# Substitutions in an antibody Fv modelled against a TusA family sulfurtransferase

Target, a bacterial sulfurtransferase TusA family protein: MSELPDAHVEWDAGRLGCGEVLVMLRSRMRRLAGGQVLKVTVRDLGAPEEMPAWCRMTRRRLLRADHPDYWIEQRQEP

Starting Fv, with heavy (HC) and light (LC) chains each numbered sequentially: VH: EVQLVESGGGLIQPGGSLRLSCAASGFRVSHYPISWVRQAPGKGLEWVSVIRSNGSTYYADSVKGRFTISRDNSKNTLYLQMSSLRAEDTAVYYCARRFLVALEYWGQGTMVTVSS VL: DIQMTQSPFTLSASVGDRVTITCRASQSIFDFLNWYQQKPGKAPKLLIYAASNLQSGVPSRFSGSESGTDFTLTISSLQPEDFATYYCQQSLSSPSTFGQGTKVEIK

The two are predicted to dock like this:
């Protein structure tokens, strides 16, 4: 069935709103080495618009967006 | 295009009630955090309330117990029900939608004057 | 609650001057700091989001920076249309809070 990107870390953000997710996401992504991938589950209905925008703003690559799941690659250097 | 239009402001006596509306277009009110922000004449901006996409609500201490934020998804409209109004509630009331970390889209505001 | 202390409250400057407005957060807010411009009779307008990102349509003479809990809005060469009041806002947590405002007056 699915070809999912490999993820080094998975995080289910539950029912957190996007504001709270972005705060935690910043911290969780900083723990990853460059090239490592976080799979995050964000159920907030604004996520399909905000998650790609956050990735562009922070220069992190969004490998796949399949709401409520998002695969985000940590940039090689800050 | 995203637009927010406030209405329902006016002159009211202290202790009275008033409901403000914020009609949204270009997006679903259920999908984004939307705040009320007010500004008393000649003063700065004061955050009043927010309703988040998951339905949770928060209020500034100055309005807790007197103001209620709500939304009607079928009308794509937010409301601010104000009761037990005081002179210090006199202000222009704006609704604003958050995108990412900032309040990117603002309405034009509606004036509420609380005076005898 | 997170307090935002903005300075100066008022400044007067000539066209062409470099203007600096500072905002200090009472605790860490990372880069969740936004700047708004407000002209009389108008709604606030977003200038800078996430400390240093210029909003679309905003002239490049505006810039933002951060150092710890200190945030700075800079206008590199003040123009007559920059007469306005400027507000910072933390957007990390509810209640979201604004600075008191800085009124910029053109001499």
């Amino acid at each position: 069935m699915s070809e999912l990107p490999d993820a080094h870390v998975e995080w289910d953000a539950g029912r957190l709103g996007c504001g709270e997710v972005l705060v935690m996401l910043r911290s969780r992504m900083r723990r990853l080495a460059g090239g490592q991938v976080l799979k995050v589950t964000v159920r907030d209905l604004g996520a399909p618009e905000e998650m790609p925008a956050w990735c562009r703003m922070t220069r992190r690559r969004l490998l796949r967006a399949d709401h409520p799941d998002y695969w985000i690659e940590q940039r090689q250097e800050p | 295009e995203v637009q927010l239009v406030e209405s329902g402001g006016g002159l009211i006596q202290p202790g009275g009630s008033l409901r403000l509306s914020c009609a949204a277009s270009g997006f679903r009110v259920s999908h984004y955090p939307i705040s009320w922000v007010r500004q008393a004449p000649g003063k700065g901006l004061e955050w009043v309330s927010v309703i988040r996409s998951n339905g949770s609500t928060y209020y500034a201490d100055s309005v807790k117990g007197r103001f209620t934020i709500s939304r009607d998804n079928s009308k794509n409209t937010l409301y601010l029900q104000m009761s037990s109004l005081r002179a210090e509630d006199t202000a222009v009331y704006y609704c604003a939608r958050r995108f990412l970390v900032a309040l990117e889209y603002w309405g034009q505001g509606t004036m509420v004057t609380v005076s005898s | 609650d997170i307090q935002m202390t903005q300075s100066p409250f008022t400044l007067s400057a000539s066209v062409g001057d470099r203007v600096t407005i500072t905002c200090r957060a009472s605790q860490s807010i990372f880069d969740f700091l936004n700047w708004y411009q407000q002209k009389p009779g108008k709604a606030p307008k977003l200038l800078i989001y996430a400390a240093s990102n210029l909003q679309s349509g905003v002239p490049s003479r505006f810039s933002g920076s951060e150092s710890g809990t200190d945030f700075t809005l800079t206008i590199s060469s003040l123009q007559p249309e920059d007469f306005a009041t400027y507000y910072c806002q933390q957007s990390l947590s509810s209640p979201s809070t604004f600075g008191q405002g800085t009124k910029v007056e053109i001499k």

All structures and binding changes were computed from predicted interfaces, not measured.

## Mutant 1

LC Phe30Leu and Phe32Arg replaced rings that lay against target Arg26 and against target Leu22 and Val23, respectively. Were the starting Fv, the first parent, to take on both, the predicted result would be a large loss of binding. The mutant could not be placed reliably. Arginine probably suited this hydrophobic patch beside a positive charge poorly.

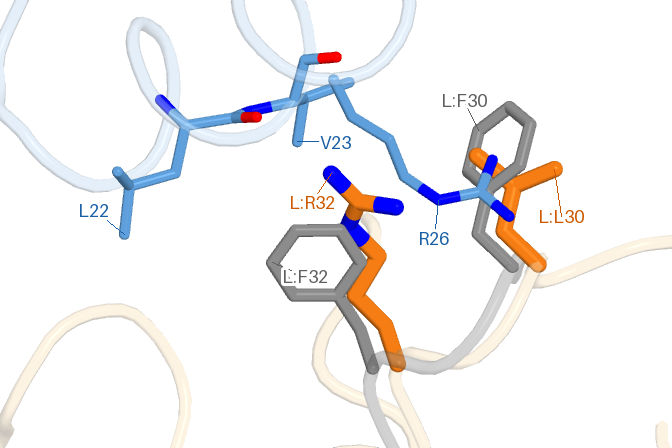
LC Phe30Leu and Phe32Arg overlaid on the parent pose near target Leu22, Val23 and Arg26, with old side chains gray, new ones orange and target residues blue. These views use one predicted model apiece and draw its polar contacts as dashes; the text follows the consensus of the predictions, so the two can differ.

## Mutant 2

HC Ser30Asp, Ser53Asn and Asn54Thr altered a marginal contact with target Leu45 and hydrogen bonds to target Asp44 and the target Arg15 backbone, respectively. Against the parent, the mutant was predicted to be a far poorer binder. Its pose was uncertain, but both hydrogen bonds may have depended on side-chain length and shape.

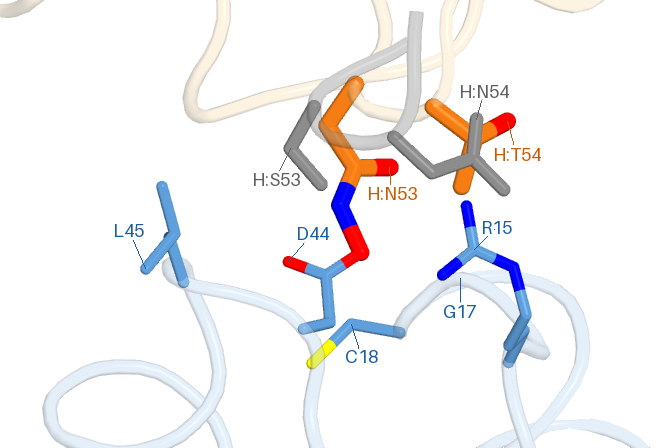
HC Ser53Asn and Asn54Thr near target Arg15, Asp44 and Leu45.

## Mutant 3

HC Ser53Glu was combined with LC Asp31Glu and Leu92Gly. The original residues, in order, hydrogen-bonded to target Asp44, grazed target Arg26 and rested on target Val23. Computed binding strength seemed far lower than the parent's, with no dependable pose. HC Glu53 could have repelled target Asp44, while glycine removed a hydrophobic side chain.

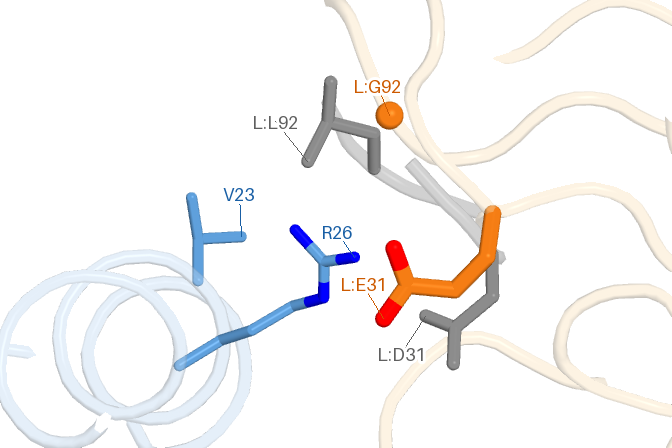
LC Asp31Glu and Leu92Gly overlaid on the parent pose near target Val23 and Arg26.

## Mutant 4

HC His31Tyr replaced a residue that contacted target Leu45 and formed a backbone-to-backbone hydrogen bond with target Gly46. Were the parent to adopt it, a loss of binding would be expected. The resulting interface was uncertain, although the larger ring may have fitted this target loop less well.

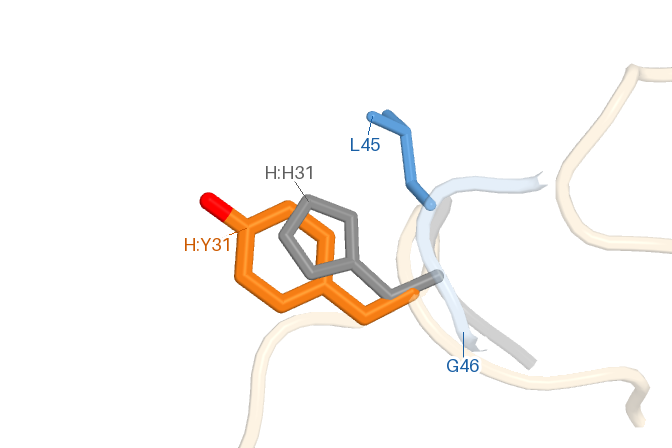
HC His31Tyr near target Leu45 and Gly46.

## Mutant 5

HC His31Met, Arg97Lys and Leu100Phe were made together. His31 met target Leu45 and Gly46, and Arg97 skimmed target Glu49. Leu100 lay against target Glu50, Ala53 and Trp54, its backbone hydrogen-bonding to Glu50. The substitutions were predicted to leave a much poorer binder than the parent. No reliable pose emerged, and crowding by phenylalanine was only one possible cause.

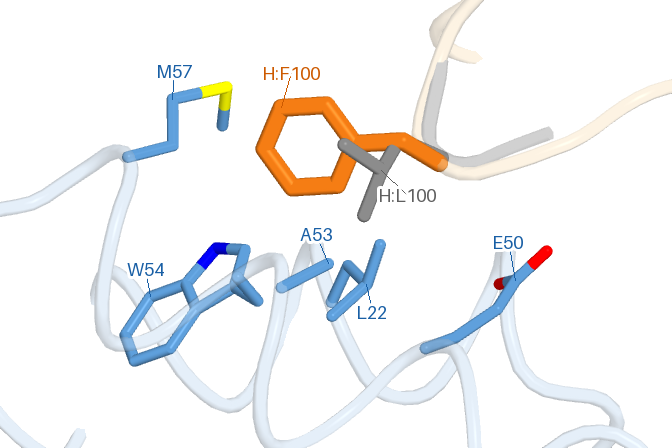
HC Leu100Phe overlaid on the parent pose near target Glu50, Ala53 and Trp54.

## Mutant 6

HC Ile34Val shortened a CDR-H1 residue with no persistent target contact. Modelled binding strength seemed about level with the parent's. Valine also stayed clear of the target, which probably explained the tolerance. The substitution was not kept.

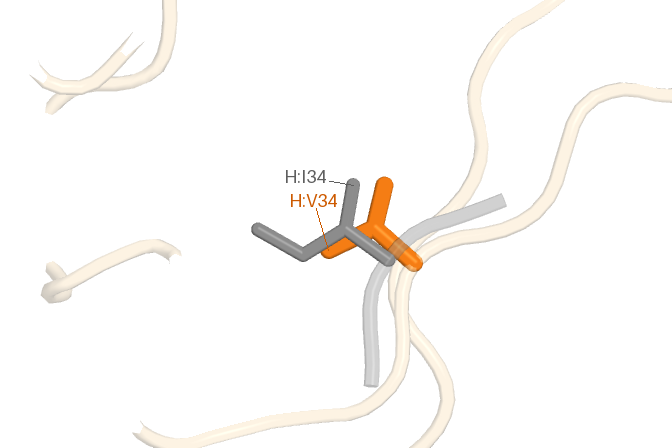
HC Ile34Val, with no target residue close enough to be drawn.

## Mutant 7

HC Phe99Ile and LC Leu92Phe changed a ring lying across target Glu49, Glu50 and Ala53 and a leucine touching target Val23. Were the parent to take on both, predicted binding would fall sharply. The pose was unresolved. Hydrophobicity was conserved at both sites, suggesting that shape mattered at one or both.

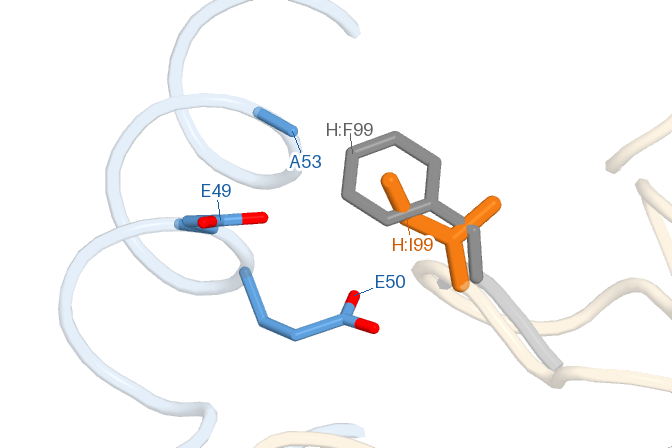
HC Phe99Ile near target Glu49, Glu50 and Ala53.

## Mutant 8

HC His31Leu and Asn54Asp replaced the partners of target Leu45 and Gly46 and of the target Arg15 backbone, respectively. Against the parent, the pair was predicted to give a poorer binder, and its placement was doubtful. Aspartate lacks asparagine's amide donor, which the hydrogen bond may have needed, but this substitution was not isolated.

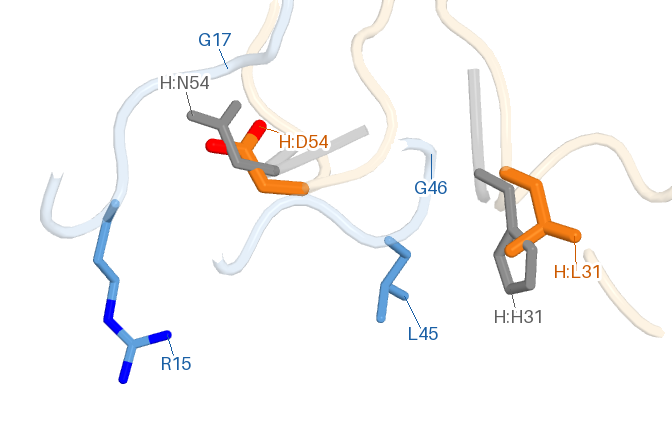
HC His31Leu and Asn54Asp overlaid on the parent pose near target Arg15, Leu45 and Gly46.

## Mutant 9

HC Asn54Arg and LC Asp31Thr changed the residue bonded to the target Arg15 backbone and an acid just reaching target Arg26. Computed binding strength seemed lower than the parent's, without a trustworthy pose. Both substitutions added net positive charge near target arginines, a plausible penalty.

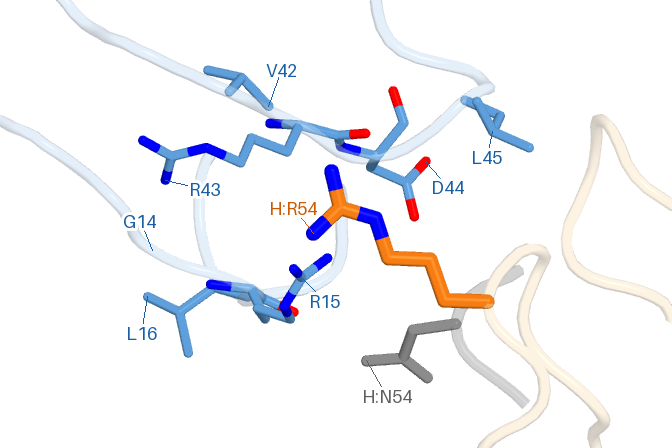
HC Asn54Arg overlaid on the parent pose near target Arg15, Arg43 and Asp44.

## Mutant 10

LC Asp31Glu alone lengthened the acid that grazed target Arg26. Were the parent to adopt it, the predicted result would be improved binding. Glu31 settled against target Arg26 and formed a salt bridge, probably through its extra methylene's reach. LC Phe32 also gained contact with that arginine, while HC Tyr32 lost its packing against target Glu49. This mutant became the parent, and suggested that the other substitutions had driven the decline in mutant 3.

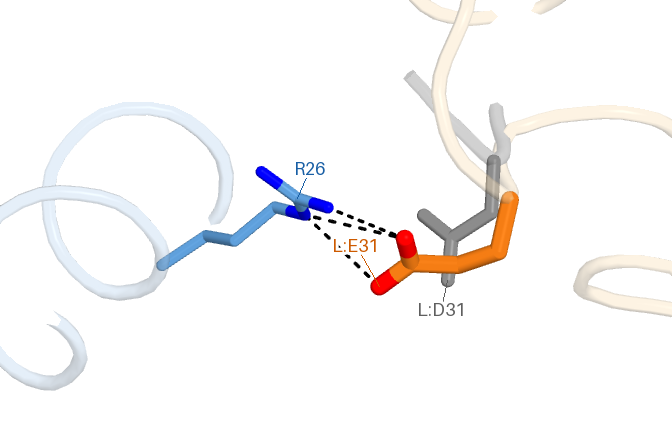
LC Asp31Glu beside target Arg26.

## Mutant 11

HC Arg98Leu and LC Asn53His replaced residues in light contact with target Cys18, Gly19 and Glu50 and with target Met57, respectively. The pair was predicted to leave a poorer binder than the parent. LC His53 lay against target Met57 and hydrogen-bonded to its backbone, but HC Leu98 only brushed target Glu50. HC Arg52 lost its salt bridge to target Glu20, and HC Leu100 its contact with target Leu22. Removing a positive charge near target acids may have outweighed the gains.

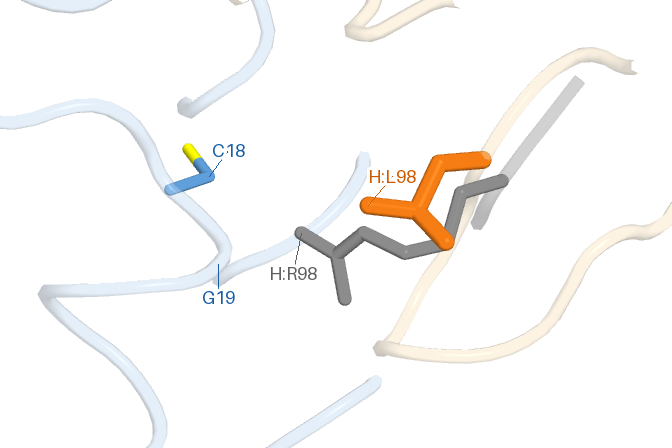
HC Arg98Leu near target Cys18 and Gly19.

## Mutant 12

HC Tyr58His and Phe99Tyr were combined with LC Glu31Thr. Tyr58 grazed target Glu20, Phe99 covered target Glu49, Glu50 and Ala53, and Glu31 paired with target Arg26. Modelled binding strength seemed far below the parent's, and the pose was unreliable. Threonine could not supply the salt bridge, and the hydroxyl added at HC 99 may also have fitted poorly.

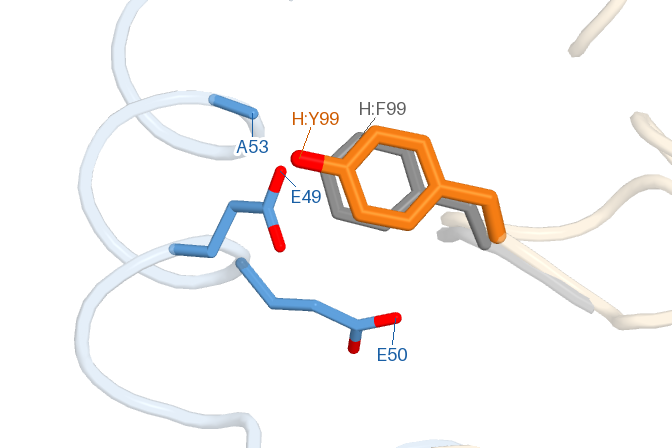
HC Phe99Tyr overlaid on the parent pose near target Glu49, Glu50 and Ala53.

## Mutant 13

HC His31Thr and LC Leu92Val shrank residues touching target Leu45 and Val23, respectively. Were the parent to take on both, weaker binding would be expected. HC Thr31 still met target Leu45, whereas LC Val92 hardly reached target Val23. Reduced hydrophobic contact may have contributed.

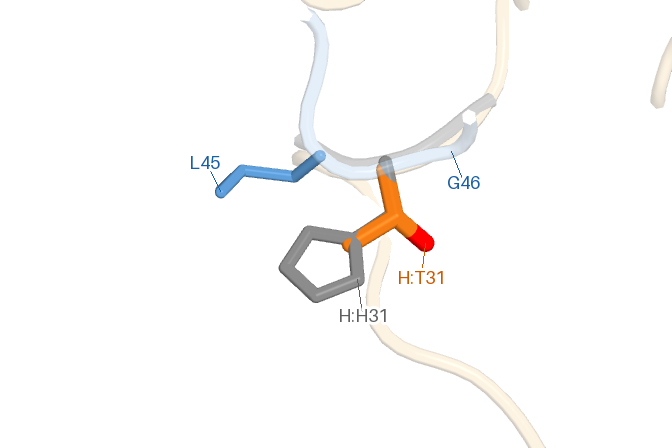
HC His31Thr near target Leu45 and Gly46.

## Mutant 14

HC Tyr32Phe and LC Asn53His changed a residue hydrogen-bonded to target Glu49 and one skimming target Met57. Against the parent, the pair was predicted to give a better binder. HC Phe32 gave up the hydrogen bond but nestled against target Gly46, Glu49 and Glu50, while LC His53 rested on target Met57. Closer ring packing probably helped, though neither substitution was tested alone. Both were carried forward.

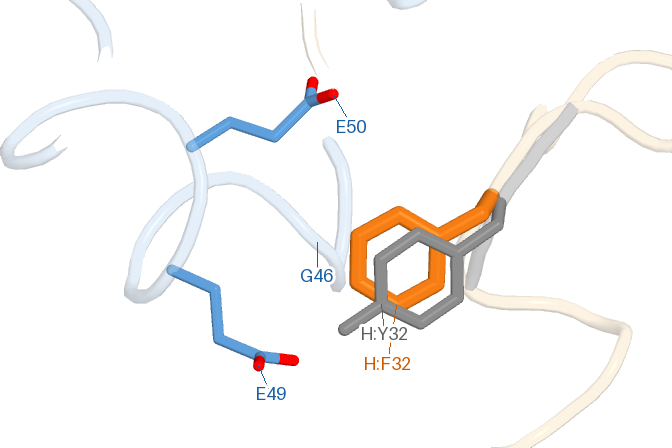
HC Tyr32Phe near target Gly46, Glu49 and Glu50.

## Mutant 15

HC Val101Leu was combined with LC Phe30Tyr and Pro95Lys. Of the original residues, only Phe30 made lasting contact, with target Arg26. Computed binding strength seemed higher than the parent's. HC Leu101 reached target Gly19, LC Tyr30 stayed on target Arg26, and LC Lys95 made no stable contact. HC Arg52 gained packing against target Glu20, while HC Phe32, HC Leu100 and LC Leu92 lost contacts with target Glu50, Leu22 and Val23, respectively. Leucine may have filled space beside the glycine, but individual contributions were unresolved. All three were kept.

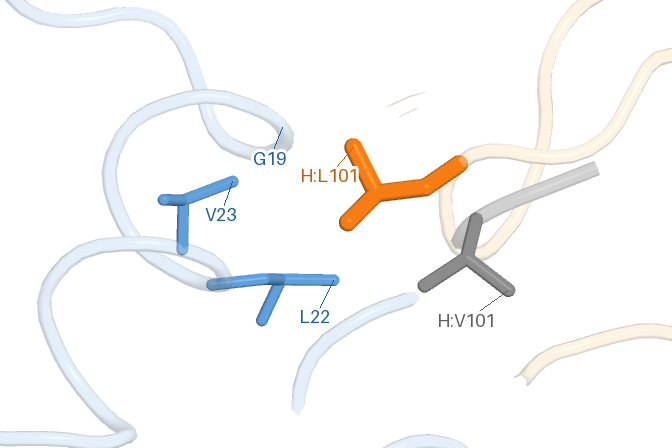
HC Val101Leu near target Gly19, Leu22 and Val23.

## Final design and target preferences

Mutant 15 was the best design, with a confidently modelled interface and predicted binding far above the starting Fv's. It carried HC Tyr32Phe and Val101Leu with LC Phe30Tyr, Asp31Glu, Asn53His and Pro95Lys.

Final sequence: VH: EVQLVESGGGLIQPGGSLRLSCAASGFRVSHFPISWVRQAPGKGLEWVSVIRSNGSTYYADSVKGRFTISRDNSKNTLYLQMSSLRAEDTAVYYCARRFLLALEYWGQGTMVTVSS VL: DIQMTQSPFTLSASVGDRVTITCRASQSIYEFLNWYQQKPGKAPKLLIYAASHLQSGVPSRFSGSESGTDFTLTISSLQPEDFATYYCQQSLSSKSTFGQGTKVEIK

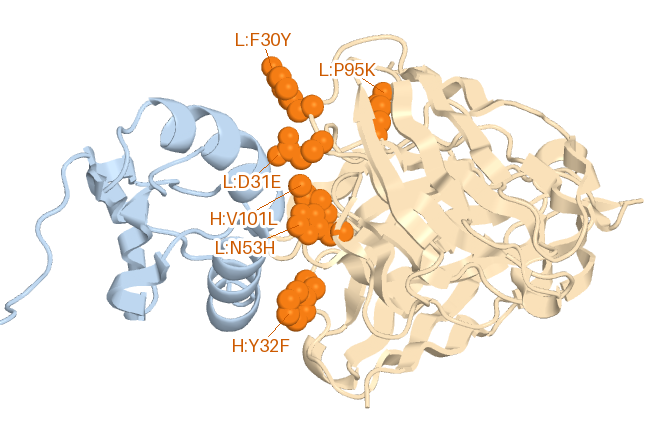
The whole final complex, with the target pale blue, the binder pale orange and side chains differing from the start as orange spheres.

The predictions favored an acid long enough to reach target Arg26 at LC 31, the only gain isolated, flanked by aromatics at LC 30 and 32. Along the target helix from Glu49 to Met57, they favored close packing by HC Phe32, Phe99 and Leu100 and by LC Tyr49, Ala50 and His53. HC Leu101 covered target Gly19, and HC Arg52 countered target Glu20. The target loops were best matched by HC His31 at Leu45 and Gly46, and by the small, neutral hydrogen-bonding HC Ser53 and Asn54 at Asp44 and Arg15.

The predictions argued against placing like charges together, removing HC Arg98, or replacing HC His31, Ser53, Asn54, Phe99 or Leu100 or LC Phe32 or Leu92, although most of these warnings rested on combined substitutions and uncertain poses.